Engineer: A phenylalanine sits among glutamates on one helix of our target, an alpha/beta hydrolase from a Flavobacteriaceae bacterium.

The target sequence is: MKSVLYLHGLESKQGGAKIDFLAAKGRVHAPAMDYKTKTWSVEELFELAIKCNPDLIIGSSMGGYFAHVLGSHTRIEVLLFNPALHSRSVDYNFKYGKEDYQRTIILGMQDTVVIPERTKEIASDNAKIVEVADMGHRTPLDTFKAIYTKLFADEST

The starting minibinder, 66 residues long, is: NEEDERFEFFRRLLERFRRKAEEDAAAGEPNSPIVLFAALAEAAKPESYEEFIEVFLAYRARAKAQ

Structure prediction before any mutation:
């Protein structure tokens, strides 16, 4: 059973079907990021990790950028969906830690918001890249479930 | 350079959490996760970024034992 910190993207809302799926499998903390009214600091991101002590940080788009920042400093494994590593509508410029930690980057190859080829160019050799040919910027629920299950289903046995 | 920037990052982070641990203790929460992390950092006195990462790993192990 994994404890998950879930960081949603700029135009998403707290909660929803992805969070319900994760909550059925283990403990999940999915804070409201409130991007329109809150400017995050790296210290506040660290505070989330300290308080919930997750086994896995999942992030989408801007939340994927935050998850990578945290993973690079905490060594917690991350699963990133179309992470905004090179293109962000809100200009955050946090310093990364070390990139020799476990991470999987899921790239929608039809994504026109965060260009997958650019993400592949900047990803280090330590990242596992999973390309999803027919996925755009948003990750459909069934795709999310399938990817999570494939990566983590056997950990309960 | 990158080493100096990482060193400054962890120093700033630890100082912020030291202050927050004092605030939590003053607010009647002497056993908060922040207080635990700050106590481990104070005991370890990390002098490099790698030692800082070890403090966080030790914190995670202890917090999971709870």
């Amino acid at each position: 059973m994994k404890s998950v910190l879930y960081l949603h993207g700029l135009e998403s809302k707290q909660g929803g079907a992805k969070i319900d799926f994760l909550a059925a499998k283990g403990r999940v903390h999915a804070p409201a990021m409130d991007y329109k009214t809150k400017t995050w600091s790296v210290e506040e991101l660290f505070e989330l990790a300290i308080k919930c002590n997750p086994d896995l940080i999942i992030g989408s788009s801007m939340g994927g950028y935050f998850a990578h920042v945290l993973g690079s400093h905490t060594r917690i494994e991350v699963l990133l969906f179309n992470p905004a590593l090179h293109s962000r509508s809100v200009d955050y410029n946090f310093k990364y830690g070390k990139e020799d930690y476990q991470r999987t980057i899921i790239l929608g190859m039809q994504d026109t918001v965060v260009i997958p080829e650019r993400t592949k160019e900047i990803a280090s050799d330590n990242a596992k890249i999973v390309e999803v040919a027919d996925m755009g910027h948003r990750t459909p629920l069934d795709t999310f479930k399938a990817i999570y299950t494939k990566l983590f289903a056997d950990e309960s046995t | 350079n990158e080493e100096d920037e990482r060193f400054e990052f962890f120093r700033r982070l630890l100082e912020r959490f030291r202050r927050k641990a004092e605030e939590d203790a003053a607010a009647g929460e002497p056993n908060s996760p922040i207080v635990l992390f700050a106590a481990l950092a104070e005991a370890a006195k990390p002098e490099s970024y790698e030692e800082f990462i070890e403090v966080f790993l030790a914190y995670r192990a202890r917090a999971k034992a709870q």

How does the binder meet that phenylalanine?

Analyst: Target F46 and nearby I50 form a hydrophobic patch bordered by E43, E47 and K51. The binder's three helices gather around it, with L13, F17 and F52 touching the ring. All structures and outcomes here come from calculation, and none from experiment.

Engineer: What does F17H do in the binder's first helix?

Analyst: Predicted binding is essentially unchanged. F17 lies against target F46, E47 and I50, and histidine still reaches F46 and I50, so a smaller, more polar ring seems able to do similar work. F17 stays.

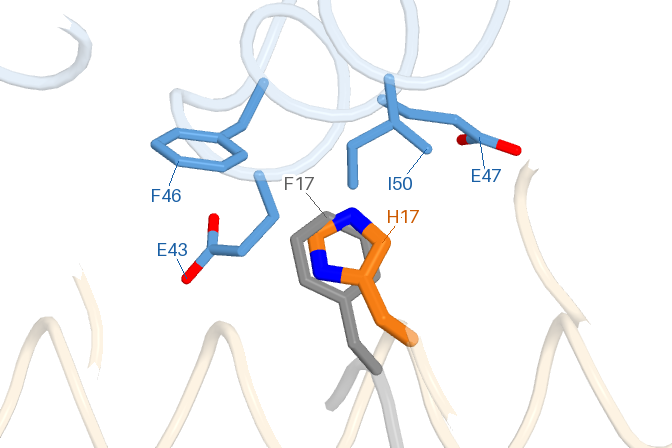
F17H, with the old side chain in gray, the new one in orange, and target E43, F46, E47 and I50 in blue. Only one of the repeated predictions is pictured each time, with dashes for its possible hydrogen bonds; the text goes by what most predictions agree on, which may be fewer bonds.

Engineer: And R12F, on the same helix?

Analyst: Predicted affinity holds level. The arginine only grazes target E43, and phenylalanine finds no lasting partner, so the added hydrophobic surface probably goes unused. The starting design remains the best so far.

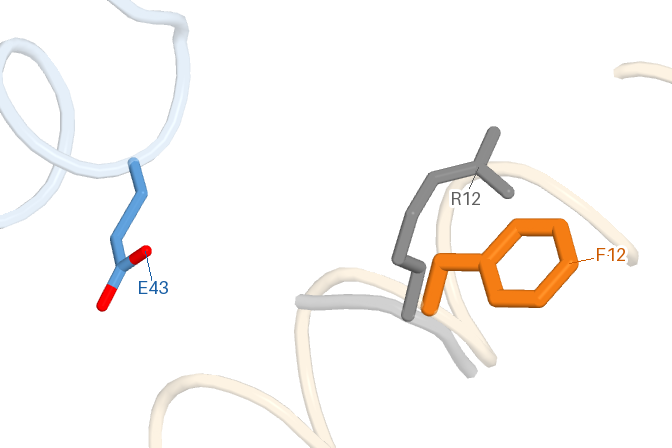
R12F beside target E43.

Engineer: What about R60Q, in the third helix?

Analyst: It is favored by the calculation. R60 hydrogen-bonds to target N53 and the P54 backbone and touches I76, while glutamine keeps only the I76 contact. Elsewhere, binder I53 reaches target F46 and binder F56 reaches A49, though a salt bridge to target K98 disappears. The shorter side chain may let the helix settle against the hydrophobic patch. Q60 is carried forward.

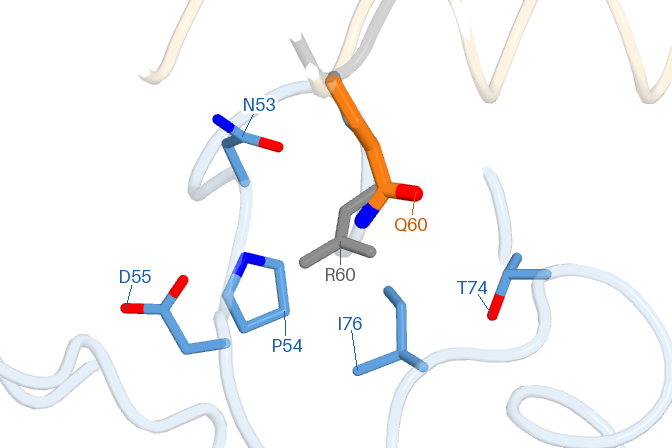
R60Q with target N53, P54, D55, T74 and I76.

Engineer: How does K20R fare in the first helix?

Analyst: The calculation has no real preference. Either residue forms a salt bridge with target E47, and arginine also comes near the like charge of target K51, which may cancel any benefit. K20 stays.

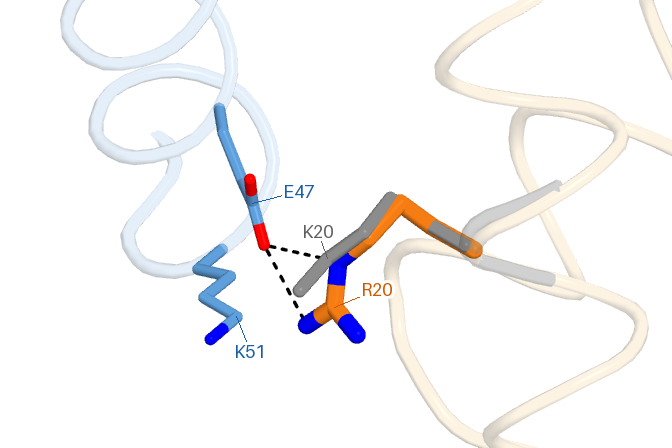
K20R with target E47 and K51.

Engineer: Suppose all three helices change, with L13I/F17W/P33F/L57W.

Analyst: Predicted affinity falls sharply. Binder positions 13 and 17 lose target F46, positions 17, 33 and 34 lose I50, and binder K20 loses its salt bridge. W57 gains a hydrogen bond to the target's T74 backbone, apparently poor compensation. The bulkier rings may push the binder off the patch, but no single mutation can be blamed, and the set is dropped.

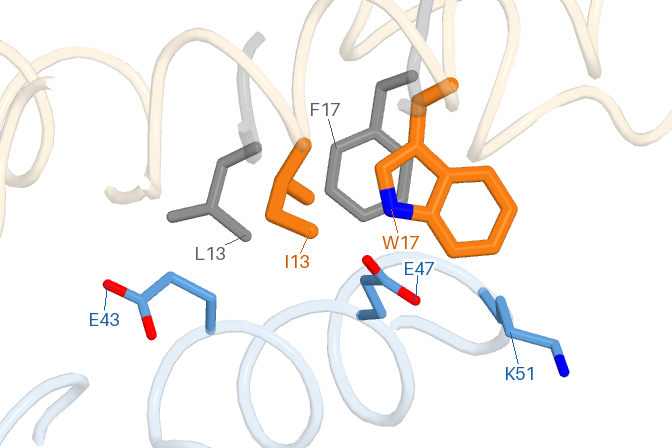
F17W and L13I near target E43, E47 and K51, with the old binder laid onto the new pose.

Engineer: What happens with F9Q/R12K/L13K/R16K, all in the first helix?

Analyst: Predicted binding is greatly reduced. Glutamine gives up the contacts F9 makes with target V42 and H73, and K13 touches E43 but not F46. In the best design so far, R12 and R16 form salt bridges with target E43 and E47, which neither lysine keeps. Turning the hydrophobic face polar is a likely cause, though the effects can't be separated.

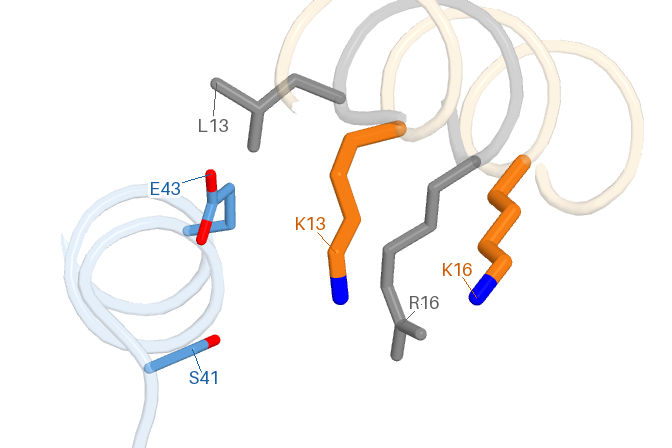
R16K and L13K near target S41 and E43, with the old binder superimposed on the new pose.

Engineer: And I34V, in the second helix?

Analyst: That is predicted to diminish binding. I34 rests against target I50 and K51, while valine, one carbon smaller, scarcely reaches either. The extra length appears useful at this edge of the patch, so I34 stays.

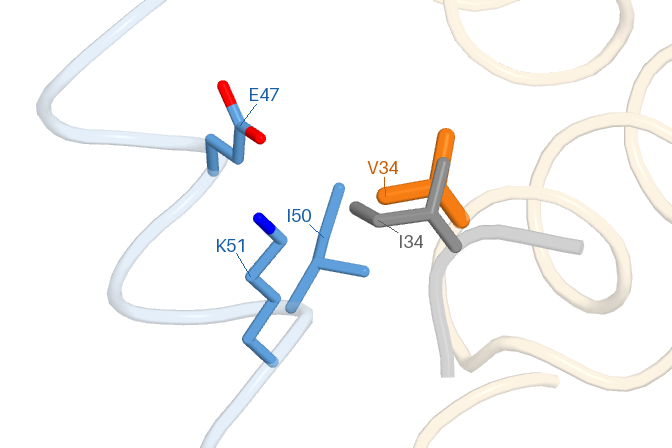
I34V with target E47, I50 and K51.

Engineer: How about F9D/F17I/P33L/Y49R?

Analyst: The calculation strongly disfavors it. In the best design so far, F9 covers target V42 and H73, F17 and P33 share I50, and Y49 hydrogen-bonds to H73. The variant can't be placed reliably on the target, so there are no new contacts to interpret. Removing three aromatic rings, two of them for charged groups, plausibly strips away too much packing surface.

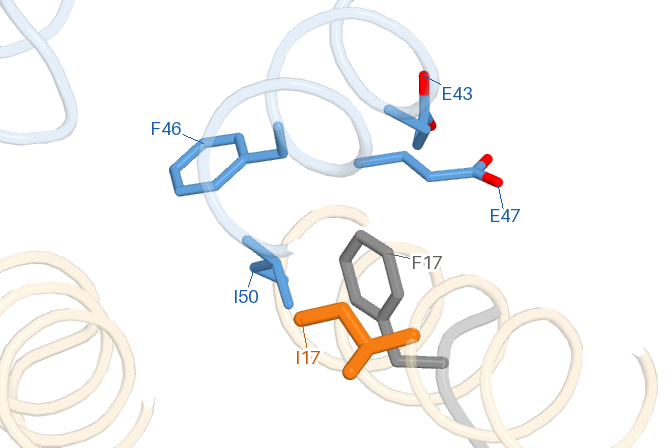
F17I near target E43, F46, E47 and I50, with the variant laid onto the earlier design's pose.

Engineer: What comes of E5Q/R12H/I53T/F56A?

Analyst: A large fall in predicted affinity. Binder F56 spans target F46, A49, I50, T74 and I76, whereas alanine merely brushes T74. T53 loses the isoleucine's contact with F46. Q5 trades a salt bridge with target K95 for a hydrogen bond, and H12 lets go of E43. A hollow left under the third helix is my main suspect, but this design doesn't isolate it.

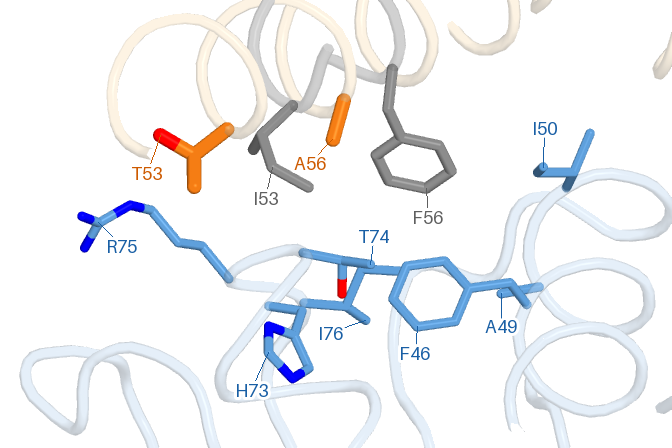
F56A and I53T with target F46, A49, I50, H73, T74 and I76.

Engineer: What does R16Y do in the first helix?

Analyst: Predicted binding is improved. R16 leans on target E43 and forms a salt bridge with E47. Tyrosine lies against both glutamates and hydrogen-bonds to E47. Its ring probably covers their carbon stems while the hydroxyl serves the charged tip, so an acidic surface need not be met with positive charge. Y16 joins Q60 in the best design so far.

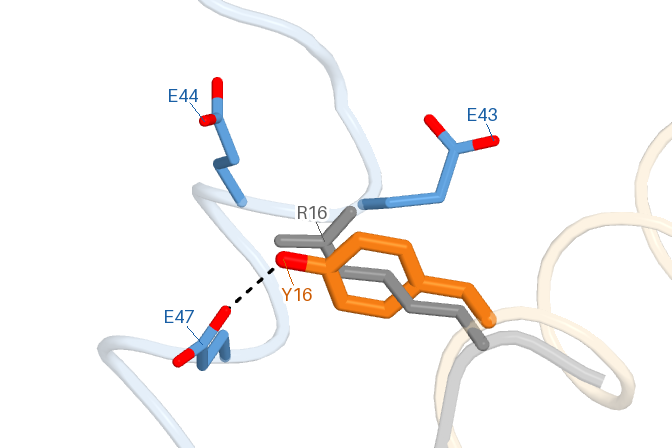
R16Y with target E43, E44 and E47.

Engineer: And K64R, near the binder's C-terminus?

Analyst: Predicted affinity stays about the same. Arginine preserves the salt bridge to target D55 and adds a hydrogen bond to the P54 backbone. At the rim, such a bond may be worth little more than the one to water it replaces. K64 is retained.

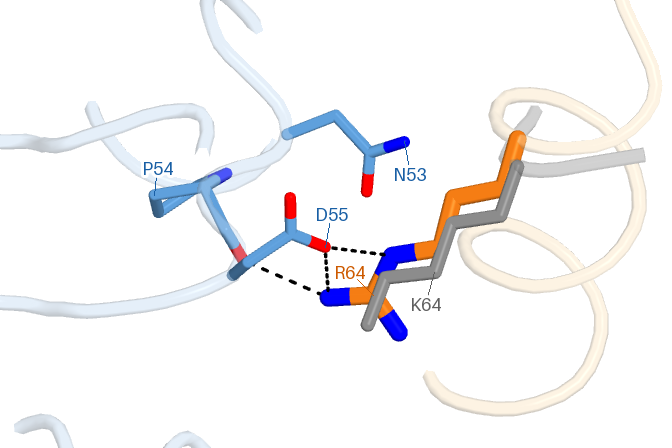
K64R with target N53, P54 and D55.

Engineer: How does R12L/L13I/K20R/F56M fare?

Analyst: It is predicted to boost binding. L12 gives up the salt bridge to target E43, but I13 adds V42 to the leucine's contacts with E43 and F46. R20 keeps the bridge to E47. M56 holds I50 and T74 and exchanges A49 and I76 for F46, which binder F9 now reaches too. Binder I34 and I53 lose I50 and F46 respectively, so this looks like a repacking around the target's ring. All four mutations are carried forward, with the credit shared.

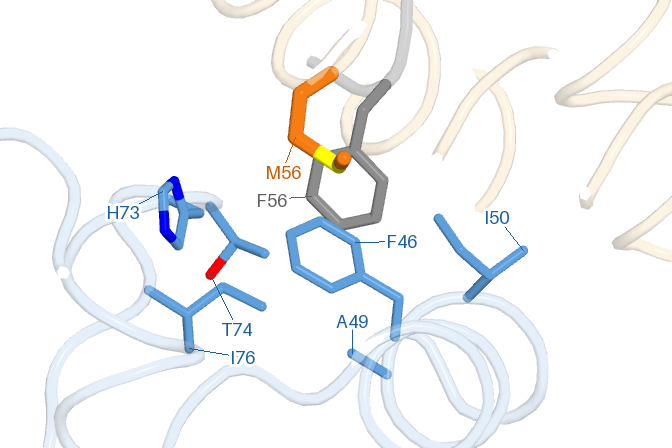
F56M with target F46, A49, I50, H73, T74 and I76.

Engineer: From there, what about E5A/R6A/F17V/Y49L?

Analyst: Predicted binding drops steeply. V17 reaches none of the ring's partners, target F46, E47 and I50. L49 touches G97 and K98 but loses the tyrosine's packing and hydrogen bond with H73. A6 can't reproduce the arginine's bond to the G97 backbone, while E5 has little contact to lose. The missing aromatics probably matter most, although neither is tested alone here.

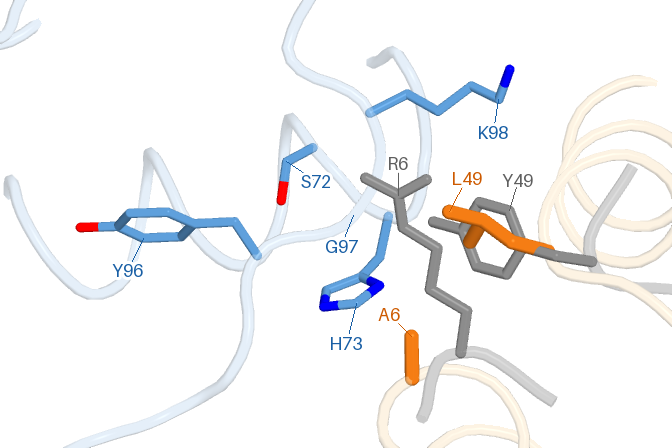
Y49L and R6A with target S72, H73, Y96, G97 and K98.

Engineer: And F9A/A41V/Y49L/M56F?

Analyst: This design is heavily disfavored by the calculation. A9 abandons target V42, F46 and H73, and L49 abandons H73 and K98. Binder position 41 has no stable contact as either residue. F56 keeps the methionine's partners and adds A49. Uncovering H73 could account for the loss, but the other mutations may contribute.

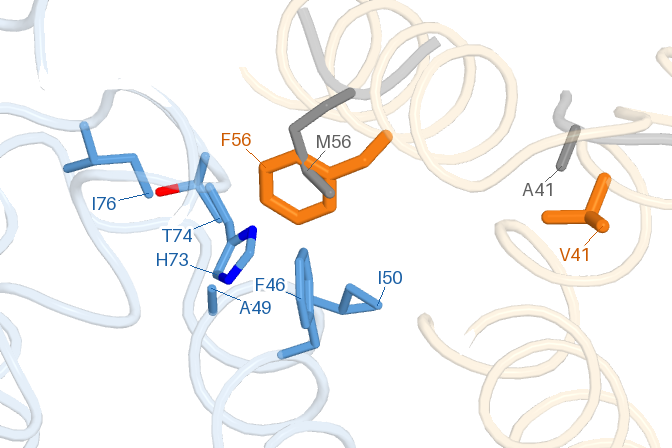
M56F and A41V, shown with target F46, A49, I50, H73, T74 and I76.

Engineer: What does M56F do by itself?

Analyst: Predicted affinity falls a long way. The ring touches target I50, T74 and I76 but misses F46. Binder F9 also loses F46, although F10 gains it, and binder L57 and Q60 lose their holds on R75 and the T74 backbone. Phenylalanine serves in earlier designs, so I infer that flexible methionine suits this repacked interface in particular. M56 stays.

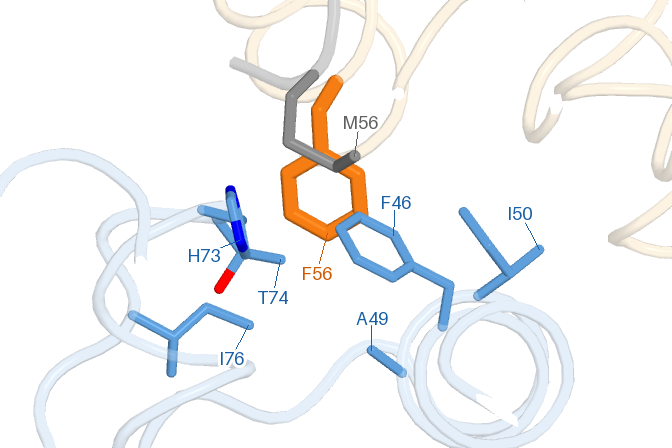
M56F alone, with target F46, A49, I50, H73, T74 and I76.

Engineer: What about P33W, in the second helix?

Analyst: Predicted binding is reduced. Proline nestles against target I50 and K51, while tryptophan retains only K51. The large ring probably can't fit where the compact one does, so P33 is kept.

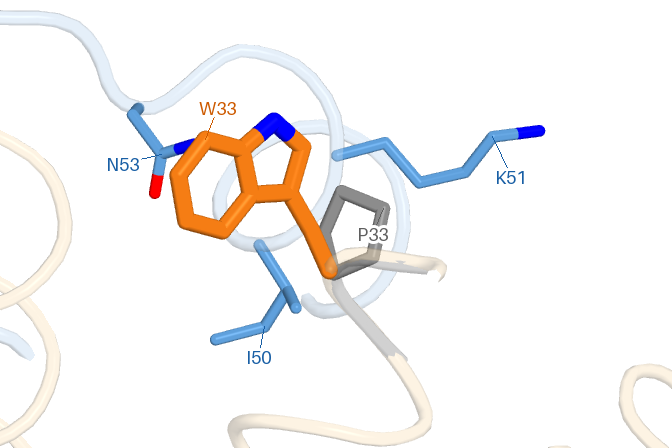
P33W with target I50, K51 and N53.

Engineer: And F52Y, in the third helix?

Analyst: It leaves predicted binding about where it is. F52 contacts target F46, whereas tyrosine instead hydrogen-bonds to the H73 backbone. That seems an even trade of packing for a polar bond, and F52 stays.

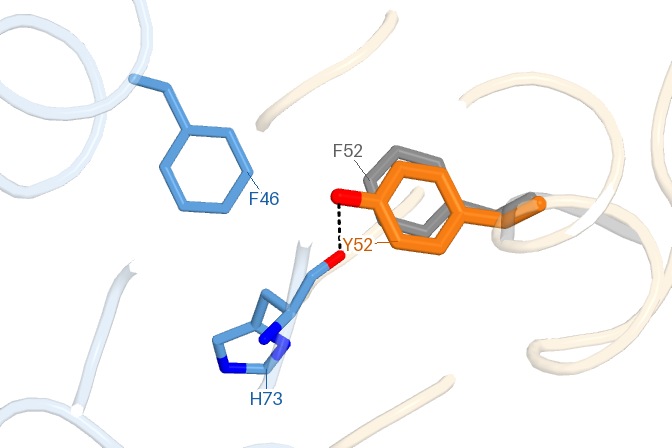
F52Y with target F46 and H73.

Engineer: Which design comes out best overall?

Analyst: The one carrying R12L/L13I/R16Y/K20R/F56M/R60Q. Its predicted binding is greatly improved over the start, and its interface is modelled with confidence.

Its sequence is: NEEDERFEFFRLILEYFRRRAEEDAAAGEPNSPIVLFAALAEAAKPESYEEFIEVMLAYQARAKAQ

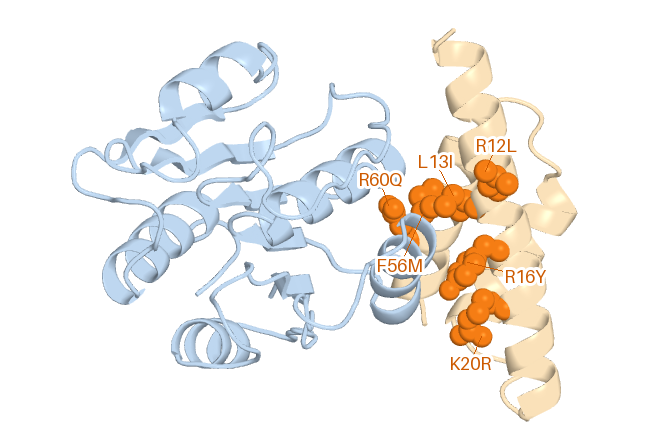
The whole final complex, with the target in pale blue, the binder in pale orange, and side chains that differ from the start as orange spheres.

Engineer: So what does this target want from a binder?

Analyst: The predictions favor close hydrophobic cover of target F46 and I50. Binder F9, I13, F17, F52 and M56 surround F46, while F17, P33, F37, M56 and Y59 cover I50. Fit appears to count for more than bulk: compact proline is preferred to tryptophan at 33, isoleucine to valine at 34, and, in the final setting, methionine to phenylalanine at 56. Positions 17 and 52 tolerate a similar but more polar ring.

Around that core, they favor side chains that both pack and hydrogen-bond: Y16 on target E43 and E47, Y49 on H73, and Q60 by N53 and T74. Single mutations support Y16 and Q60, while the cases for F9, I13 and Y49 rest on combined ones. Either lysine or arginine serves at binder positions 20 and 64, opposite target E47 and D55.

The designs to avoid, by these predictions, put polar or charged residues at 9 and 13, remove the rings at 9, 17 and 49, shrink 53 and 56, or crowd the patch with larger aromatics. An extra hydrogen bond at the rim, or a hydrophobic group with nothing to touch, is expected to add little.